The target is a DUF2384 domain-containing protein from Gammaproteobacteria.

Target sequence: MTRTQQILNVWGDTVAHGQSIQTAHDLIPLLRKGLPYAALERTLNAFQLSREEISVVLDLPLRTLARRKKTQRLAADESDRLYRLTRILAHAEQALGTRERAVQWLHRANQALNHATPLQLLDTDIGAEHVDQVLGRLEHGVFS

Starting minibinder: PFLSEEEVEREFENLFSNFESLDEFLSWLRSKRNSVNHIRFLLENAEILRRFFRRNGISDEAFRRFERELRRILREKQ

Computed backbone of the complex, before any changes:
């Protein structure tokens, strides 16, 4: 299963609305239009993230989050940040083998991340890339 | 080229820091389809890691049990 398919599984079948999504490039129009609020809610539930945690990672104040729940659609920049988050969550699940391990790993301070939790670093592109590198080393080892 | 003792210890710490216990680490290695390279690294450097474990308060007996379990997992995957 490709990373794009793993992400779509988290967000739910209705995100594509019958469109053929095969690559990450195919997601660009969906992100520009804004993802449905259900994609955020499914991500939060699937990875046991609190509203406070996802608020910080997405740079989306709790009051704005409540408003997005009413309007049922995220802004484009919020959707792009949700994509970034979901991509890393899917990689963690793959690298650690189960969603439960990925959830636990995301909340632990990690020596390779200067004792930050992986989740704390997902609010920036640079932080997300560092977390992704740790997951890549975990997945493939020192000599693979 | 071979890794120095210090490099082996650093690479082990980087890997193990993702887990809270040896049992969790072994469970992950068993469940992970492509863990053979991780297990080979650990076994090839067992003497370095034994000394490292001892310095960190882990008995030789606990390390031997860990090493035996690594060998068992490797056999299961081959």
């Amino acid at each position: 299963m490709t990373r794009t398919q793993q992400i779509l599984n988290v967000w739910g079948d209705t995100v594509a609305h019958g469109q053929s999504i095969q690559t990450a490039h195919d997601l660009i129009p969906l992100l520009r239009k804004g993802l449905p609020y259900a994609a955020l809610e499914r991500t939060l539930n699937a990875f046991q993230l609190s509203r406070e945690e996802i608020s910080v990672v997405l740079d989306l104040p709790l009051r704005t989050l409540a408003r997005r729940k009413k309007t049922q659609r995220l802004a484009a920049d919020e959707s792009d940040r949700l994509y970034r988050l979901t991509r890393i969550l899917a990689h963690a699940e793959q690298a650690l083998g189960t969603r439960e391990r990925a959830v636990q790993w995301l909340h632990r301070a990690n020596q390779a991340l200067n004792h930050a939790t992986p989740l704390q670093l997902l609010d920036t592109d640079i932080g997300a890339e560092h977390v992704d590198q740790v997951l890549g080393r975990l997945e493939h080892g020192v000599f693979s | 080229p071979f890794l120095s003792e210090e490099e082996v210890e650093r690479e082990f710490e980087n890997l193990f820091s993702n887990f809270e216990s040896l049992d969790e680490f072994l469970s992950w290695l068993r469940s992970k389809r492509n863990s053979v390279n991780h297990i080979r690294f650990l076994l090839e450097n067992a003497e370095i890691l034994r000394r490292f474990f001892r310095r960190n308060g882990i008995s030789d007996e606990a390390f031997r049990r860990f090493e035996r379990e690594l060998r068992r997992i490797l056999r299961e995957k081959q």

All structures and binding effects here are computed from a model's assessment of the interface, and none is measured.

## Step 1: Glu11→Trp + His38→Arg

The binder's Glu11 forms a salt bridge with target Arg137 and lies against Val142, while its His38 hydrogen-bonds to the target's Leu138 backbone and touches Gly141. Predicted affinity falls sharply. The variant cannot be placed reliably, so there are no new contacts to read. Losing an acid and adding a base near Arg137 may be unfavorable.

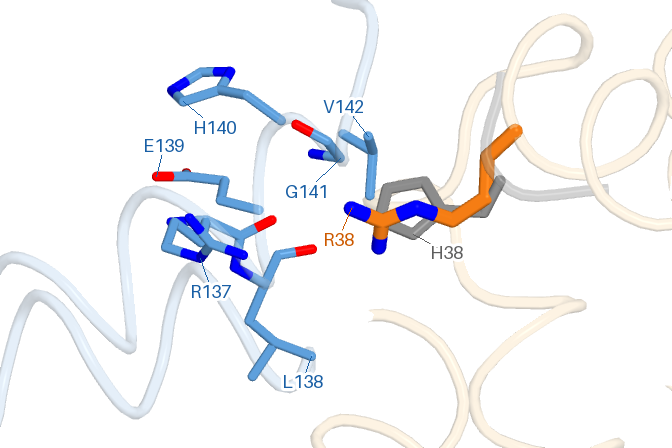
His38→Arg overlaid on the parent's pose near target Arg137 to Val142, with the old side chain gray, the new one orange and target residues blue. Only one of the repeated predictions is pictured each time, with dashes for its possible hydrogen bonds; the text follows the consensus of the predictions, so the two can differ.

## Step 2: His38→Phe

The same helix 3 histidine, bonded to the target's Leu138 backbone, now changes alone. The variant is predicted to bind better and becomes the parent. Phe38 rests against target Phe143, and aromatic packing probably more than repays the lost hydrogen bond. Binder Lys32 also trades its packing on target Glu139 for a bond to the Leu138 backbone.

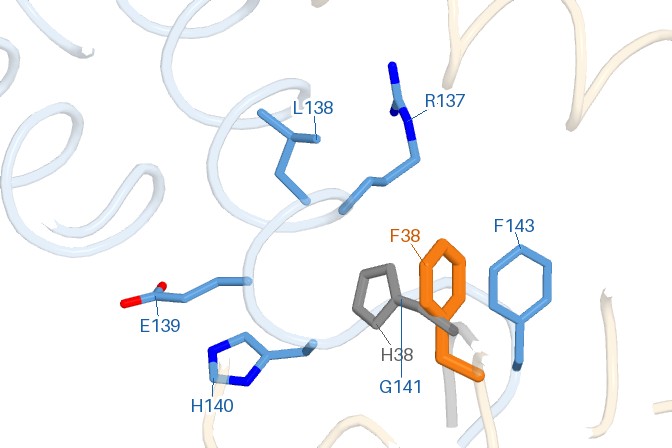
His38→Phe with target Arg137 to Gly141 and Phe143.

## Step 3: Asn14→Gln + Glu24→Lys

Asn14 in helix 1 only grazes target Ala112, whereas Glu24 in helix 2 pairs with target Arg108. The predicted effect is strongly negative, and no dependable pose emerges. The charge reversal is the likelier cause, since it points a lysine toward an arginine.

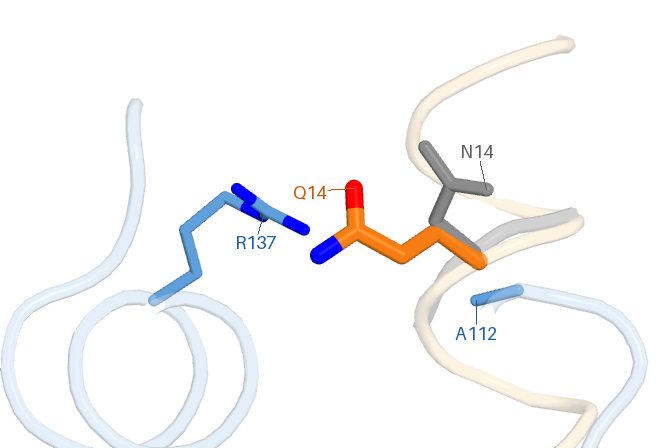
Asn14→Gln overlaid on the parent's pose, with target Ala112 and Arg137.

## Step 4: Asn18→Asp + Glu20→Ala

Asn18 hydrogen-bonds to target Trp105 and Asn110, packs against Trp105 and Leu138, and bonds through its backbone to Arg108. The binder's loop residue Glu20 forms a salt bridge with that arginine. Together the changes are predicted to destabilize the complex severely, leaving the pose uncertain. Aspartate lacks asparagine's side-chain donor and puts a charge against nonpolar surface, though the lost bridge could also matter.

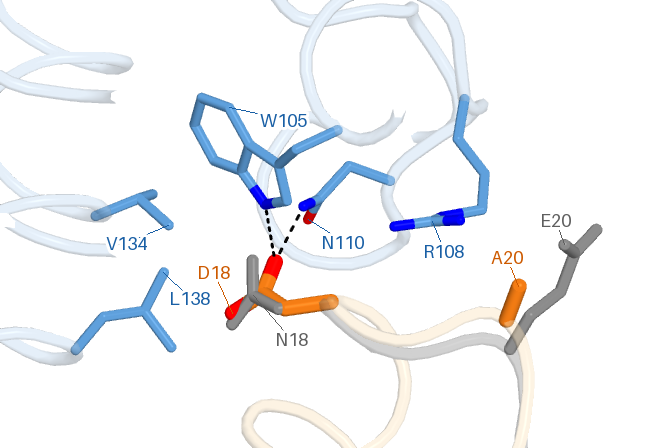
Asn18→Asp + Glu20→Ala with target Trp105, Arg108, Asn110 and Leu138.

## Step 5: Leu15→Met + Ser17→Gln

In helix 1, Leu15 brushes target Leu138 and Ser17 sits against Gln111. Predicted affinity drops steeply. Met15 stays at the edge of target Leu138, and Gln17 packs against Ala112 and bonds to its backbone. These contacts look harmless and do not explain the loss.

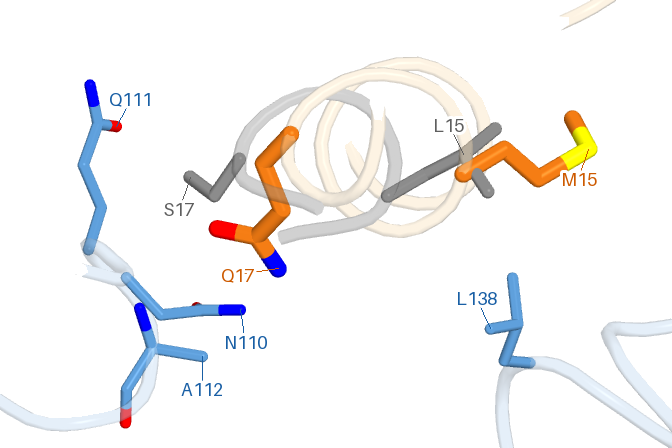
Leu15→Met + Ser17→Gln with target Asn110 to Ala112 and Leu138.

## Step 6: Phe19→Leu

Phe19, in the loop after helix 1, leans on target Leu138. With this single change, the binder is predicted to bind far worse. The model finds no convincing placement. Leucine is still hydrophobic, so the ring's size and shape probably matter, either for covering the target or for supporting the binder's loop.

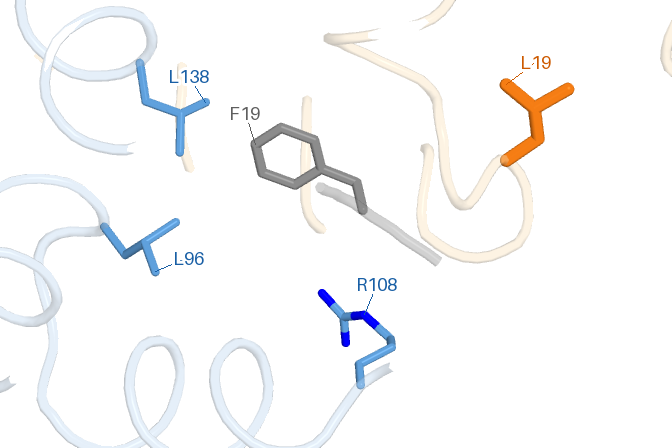
Phe19→Leu overlaid on the parent's pose, with target Leu96, Arg108 and Leu138.

## Step 7: Asn14→Asp + Ser17→Gly

Asn14 is just within reach of target Ala112, and Ser17 contacts Gln111. The pair has a large negative predicted effect. Asp14 bonds to the target backbone at Gln111 and Ala112, but the binder shifts. Its Asn18 loses the bonds to target Arg108 and Asn110 and the packing on Leu138. The new bonds apparently cannot replace that anchor, and glycine may also loosen the helix.

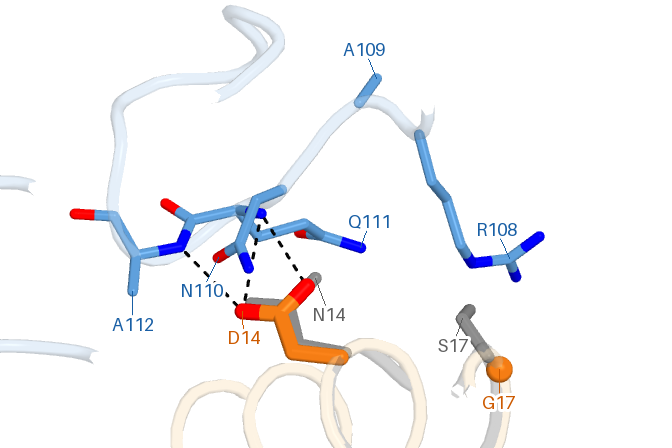
Asn14→Asp + Ser17→Gly near target Arg108 to Ala112, with the parent overlaid on the new pose.

## Step 8: Glu20→Asn + Glu24→Leu

Both binder glutamates form salt bridges with target Arg108. The variant is predicted to bind much worse. Asn20 still hydrogen-bonds to the arginine, Leu24 merely skims target Gln104, and the backbone bond to Arg108 passes from binder Asn18 to its neighbors. Removing both acids likely leaves this positive patch poorly matched.

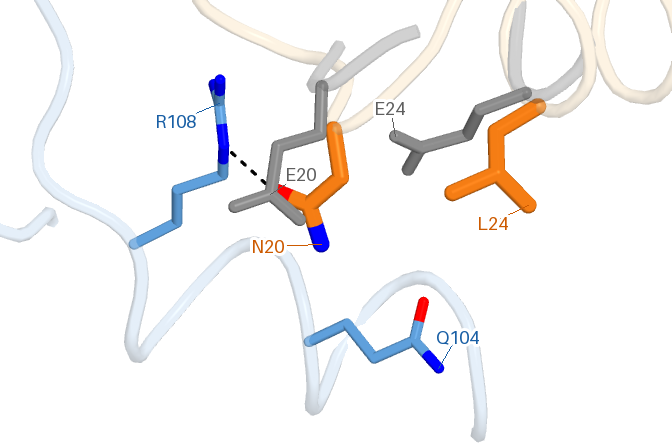
Glu20→Asn + Glu24→Leu with target Gln104 and Arg108.

## Step 9: Glu11→Gln + Leu15→Phe

In this parent, Glu11 rests on target Val142 and Leu15 lightly touches Leu138. Predicted affinity falls. Gln11 now meets target Phe143, and Phe15 packs against both Leu138 and Phe143. More contact is not enough here, perhaps because the ring crowds the interface or because an acid near target Arg137 is gone.

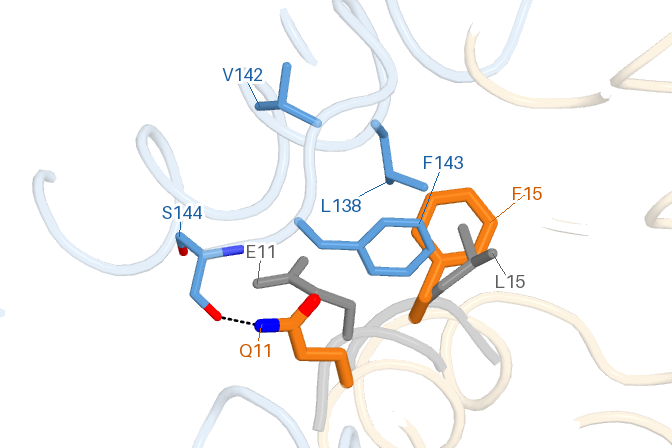
Glu11→Gln + Leu15→Phe with target Leu138, Val142 and Phe143.

## Step 10: Asn18→Val + Ser31→Trp

Asn18 bonds to target Trp105 and Asn110, and Ser31 in helix 2 bonds to Arg101. These changes are predicted to destabilize the complex greatly. Val18 keeps the packing and the backbone bond, and Trp31 lies across target Ala95 to Gly97. Neither preserves the original side-chain hydrogen bonds, which probably leaves polar target groups without partners.

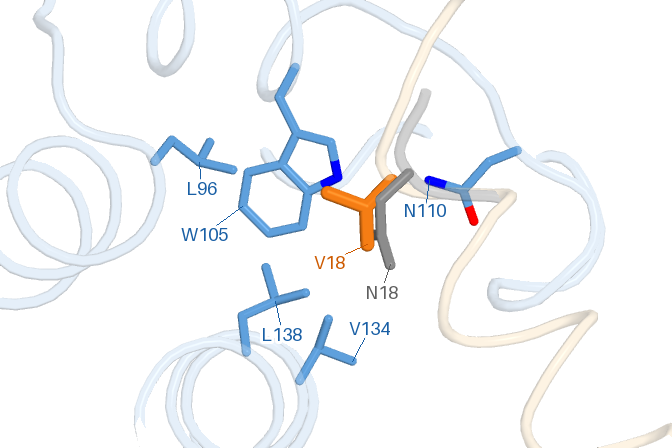
Asn18→Val with target Leu96, Trp105, Asn110 and Leu138.

## Step 11: Ser17→Glu + Ser31→Ala

Ser17 touches target Gln111, while Ser31 hydrogen-bonds to Arg101. The predicted effect is negative. Glu17 gains a bond to the target's Gln111 backbone, but Ala31 makes no lasting contact and binder Glu24 loses its bridge to target Arg108. Weaker pairing with the two arginines may outweigh the gain.

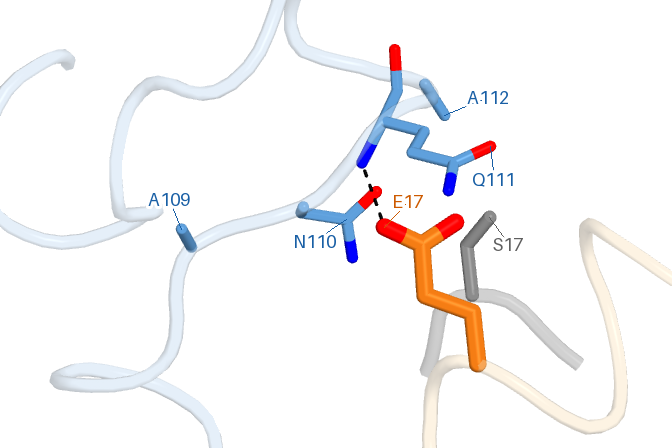
Ser17→Glu with target Ala109 to Ala112.

## Step 12: Glu20→Asp

Glu20 lies along target Arg108 and pairs with its charge. Predicted affinity is essentially unchanged, and the parent stays. Asp20 keeps both the packing and the salt bridge, suggesting that the acid's exact length matters little in this loop.

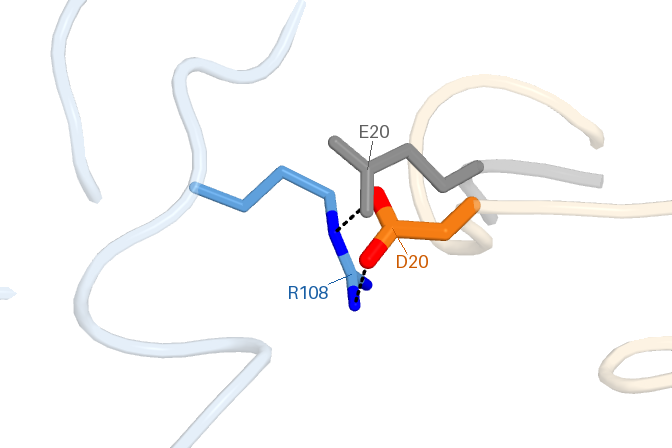
Glu20→Asp with target Arg108.

## Step 13: Asn14→Thr + Phe38→Lys

Asn14 sits at the fringe of target Ala112, and Phe38 packs against Phe143. This version is predicted to bind worse. Thr14 grazes target Arg137, while Lys38 still touches Phe143 and bonds to the Glu139 backbone. However, binder Lys32 loses its bonds to the target backbone and Ser31 lets go of target Arg101. Lysine may be a poorer partner for the ring and may displace Lys32.

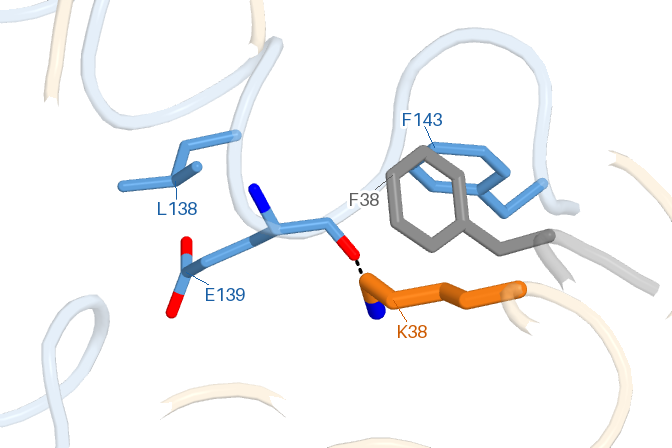
Phe38→Lys with target Leu138, Glu139 and Phe143.

## Step 14: Trp28→Ile + Phe41→Leu

Trp28 in helix 2 covers target Leu96 and Leu138 and bonds to the Ala95 backbone. Phe41 in helix 3 contacts target Phe143. Predicted affinity plunges, and no trustworthy pose remains. The smaller side chains probably leave gaps, and isoleucine cannot replace the indole's hydrogen bond, but the two effects cannot be separated.

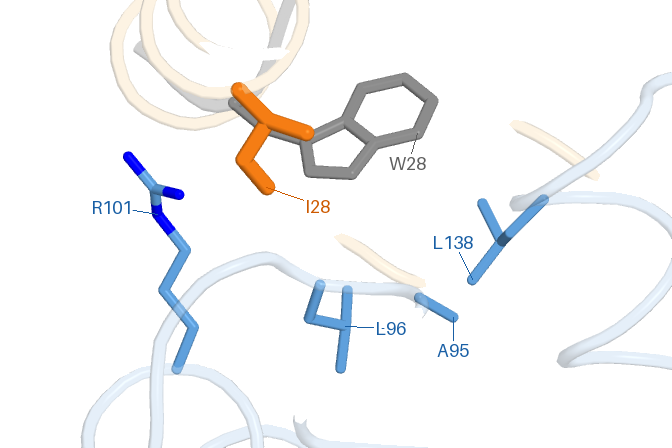
Trp28→Ile overlaid on the parent's pose, with target Ala95, Leu96, Arg101 and Leu138.

## Step 15: Asn14→Gln + Arg65→Tyr

Asn14 has only its glancing contact with target Ala112, and Arg65 in helix 4 has no consistent partner on the target. The predicted effect is neutral, so neither change is kept. Gln14 hydrogen-bonds to target Arg137, while Tyr65 stays out of the interface. Since Gln14 is tolerated here, Glu24→Lys looks all the more responsible for the loss in step 3.

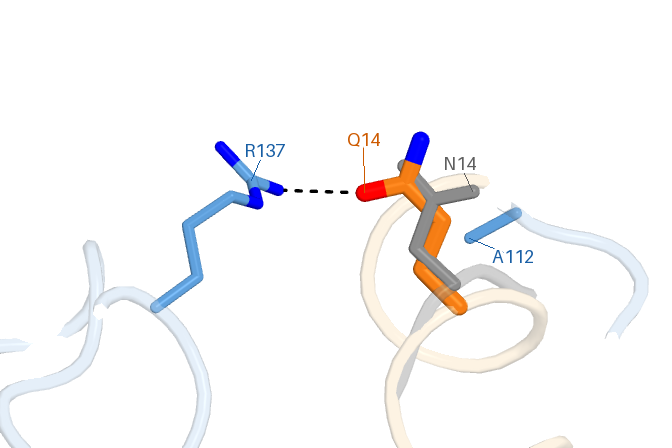
Asn14→Gln with target Ala112 and Arg137.

## Step 16: Glu20→Ala + Ser31→Glu

Glu20 bridges to target Arg108, and Ser31 hydrogen-bonds to Arg101. The combination is predicted to stabilize the complex, and both changes carry forward. Ala20 keeps only faint contact with target Arg108, while Glu31 forms a salt bridge with Arg101 as binder Ser27 loses its bond there. Binder Phe38 also spreads onto target Leu138 and Gly141.

The new charge pair is a plausible source of the gain, though it is not tested alone. Tolerance of Ala20 also points to Asn18→Asp as the problem in step 4.

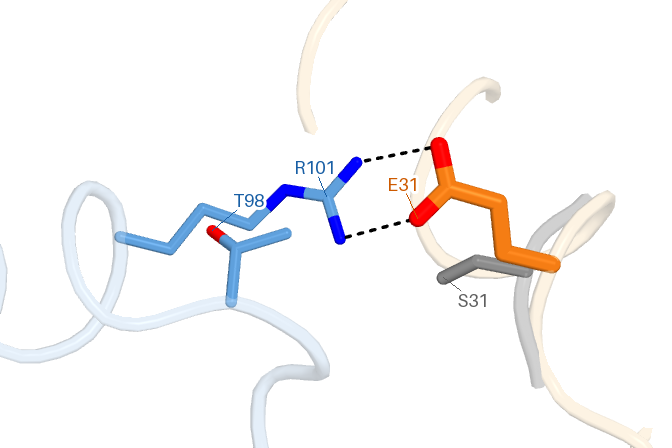
Ser31→Glu with target Thr98 and Arg101.

## Step 17: Glu24→Tyr + Phe41→Val

Glu24 now sits loosely among target Arg101, Gln104 and Arg108, and Phe41 rests on Phe143. Predicted affinity falls a long way. Tyr24 bonds to target Gln104 and Val41 still reaches Phe143, but binder Phe38 slips off target Leu138. Removing another acid near Arg108, thinning the aromatic cluster, or both could be responsible.

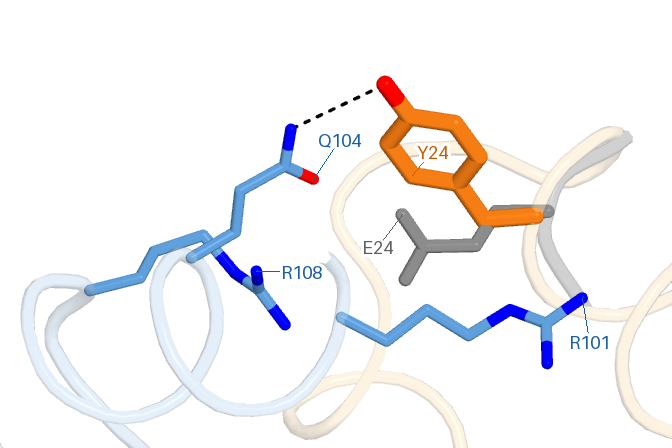
Glu24→Tyr with target Arg101, Gln104 and Arg108.

## Step 18: Glu11→Tyr + Phe19→Leu

Glu11 pairs with target Arg137 and touches Phe143, while Phe19 spans Leu96 and Leu138. The predicted effect is heavily negative, with no well-defined pose. Leu19 alone was very costly in step 6, so this says little about Tyr11.

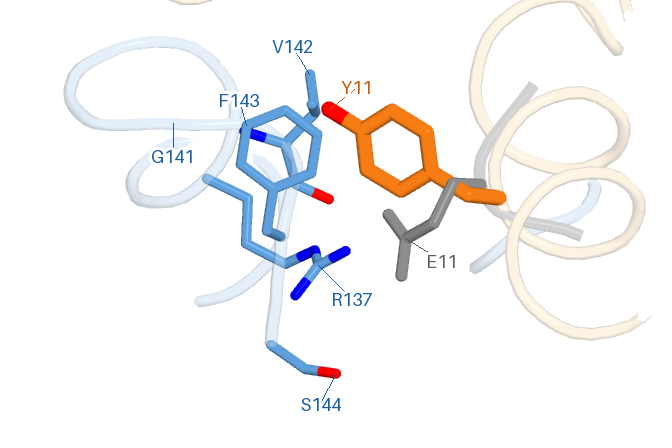
Glu11→Tyr overlaid on the parent's pose, with target Arg137 and Gly141 to Ser144.

## Step 19: Glu13→Phe + Ser35→Ala

Glu13 in helix 1 lies against target Gln111, and Ser35 in helix 3 makes no persistent target contact. Predicted affinity rises, and both changes are kept. Phe13 covers target Gln111 and Ala112, while Ala35 remains out of contact. Binder Ser17 switches from target Gln111 to a backbone bond with Asn110, and binder Ser27 regains target Arg101. The ring's broader packing may help, as may alanine's preference for helices.

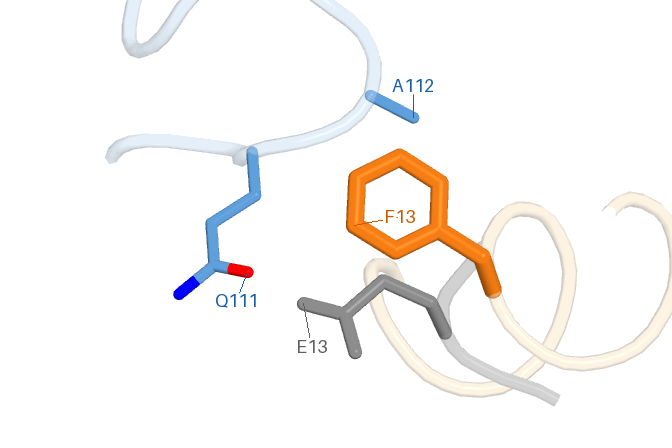
Glu13→Phe with target Gln111 and Ala112.

## What this target wants

The best design overall comes from step 19 and carries Glu13→Phe + Glu20→Ala + Ser31→Glu + Ser35→Ala + His38→Phe. It is predicted to bind far better than the start, with a confidently modelled interface.

Final sequence: PFLSEEEVEREFFNLFSNFASLDEFLSWLREKRNAVNFIRFLLENAEILRRFFRRNGISDEAFRRFERELRRILREKQ

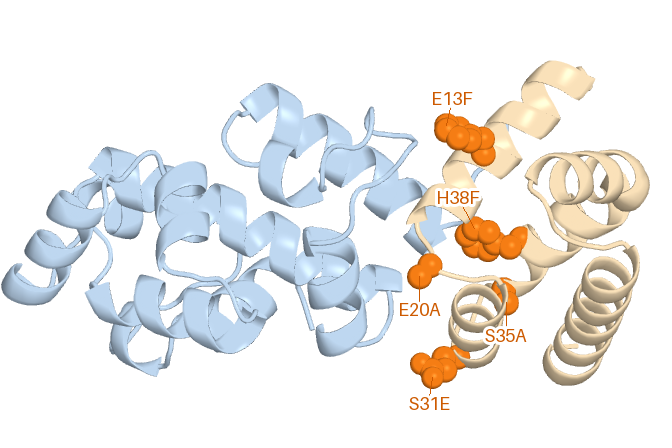
The final complex, with the target pale blue, the binder pale orange and the side chains changed from the start as orange spheres.

The predictions favor large aromatics over the target's hydrophobic surface: binder Phe19 and Trp28 on target Leu96 and Leu138, and binder Phe38 and Phe41 on target Phe143. Positions 19 and 38 have the firmest support, since each is changed alone. Phe13 against target Gln111 and Ala112 belongs to a favorable pair of changes.

Among polar contacts, they favor keeping the neutral amide of binder Asn18 for target Trp105 and Asn110. They also favor acids facing the target's arginines, with binder Glu24 at Arg108, Glu31 at Arg101 and, less certainly, Glu11 near Arg137. Binder Lys32, Asn34 and Asn37 complete the interface by bonding to the target backbone from Leu138 to His140. Position 20 is more forgiving, accepting aspartate or, alongside Glu31, alanine.

The predictions argue against shrinking the aromatics, replacing Asn18, placing a positive charge at binder positions 24 or 38, and removing both acids beside target Arg108. Extra contacts from binder positions 14, 15 and 17 bring no predicted gain in the combinations tried, so they are a poor reason to disturb the existing anchors.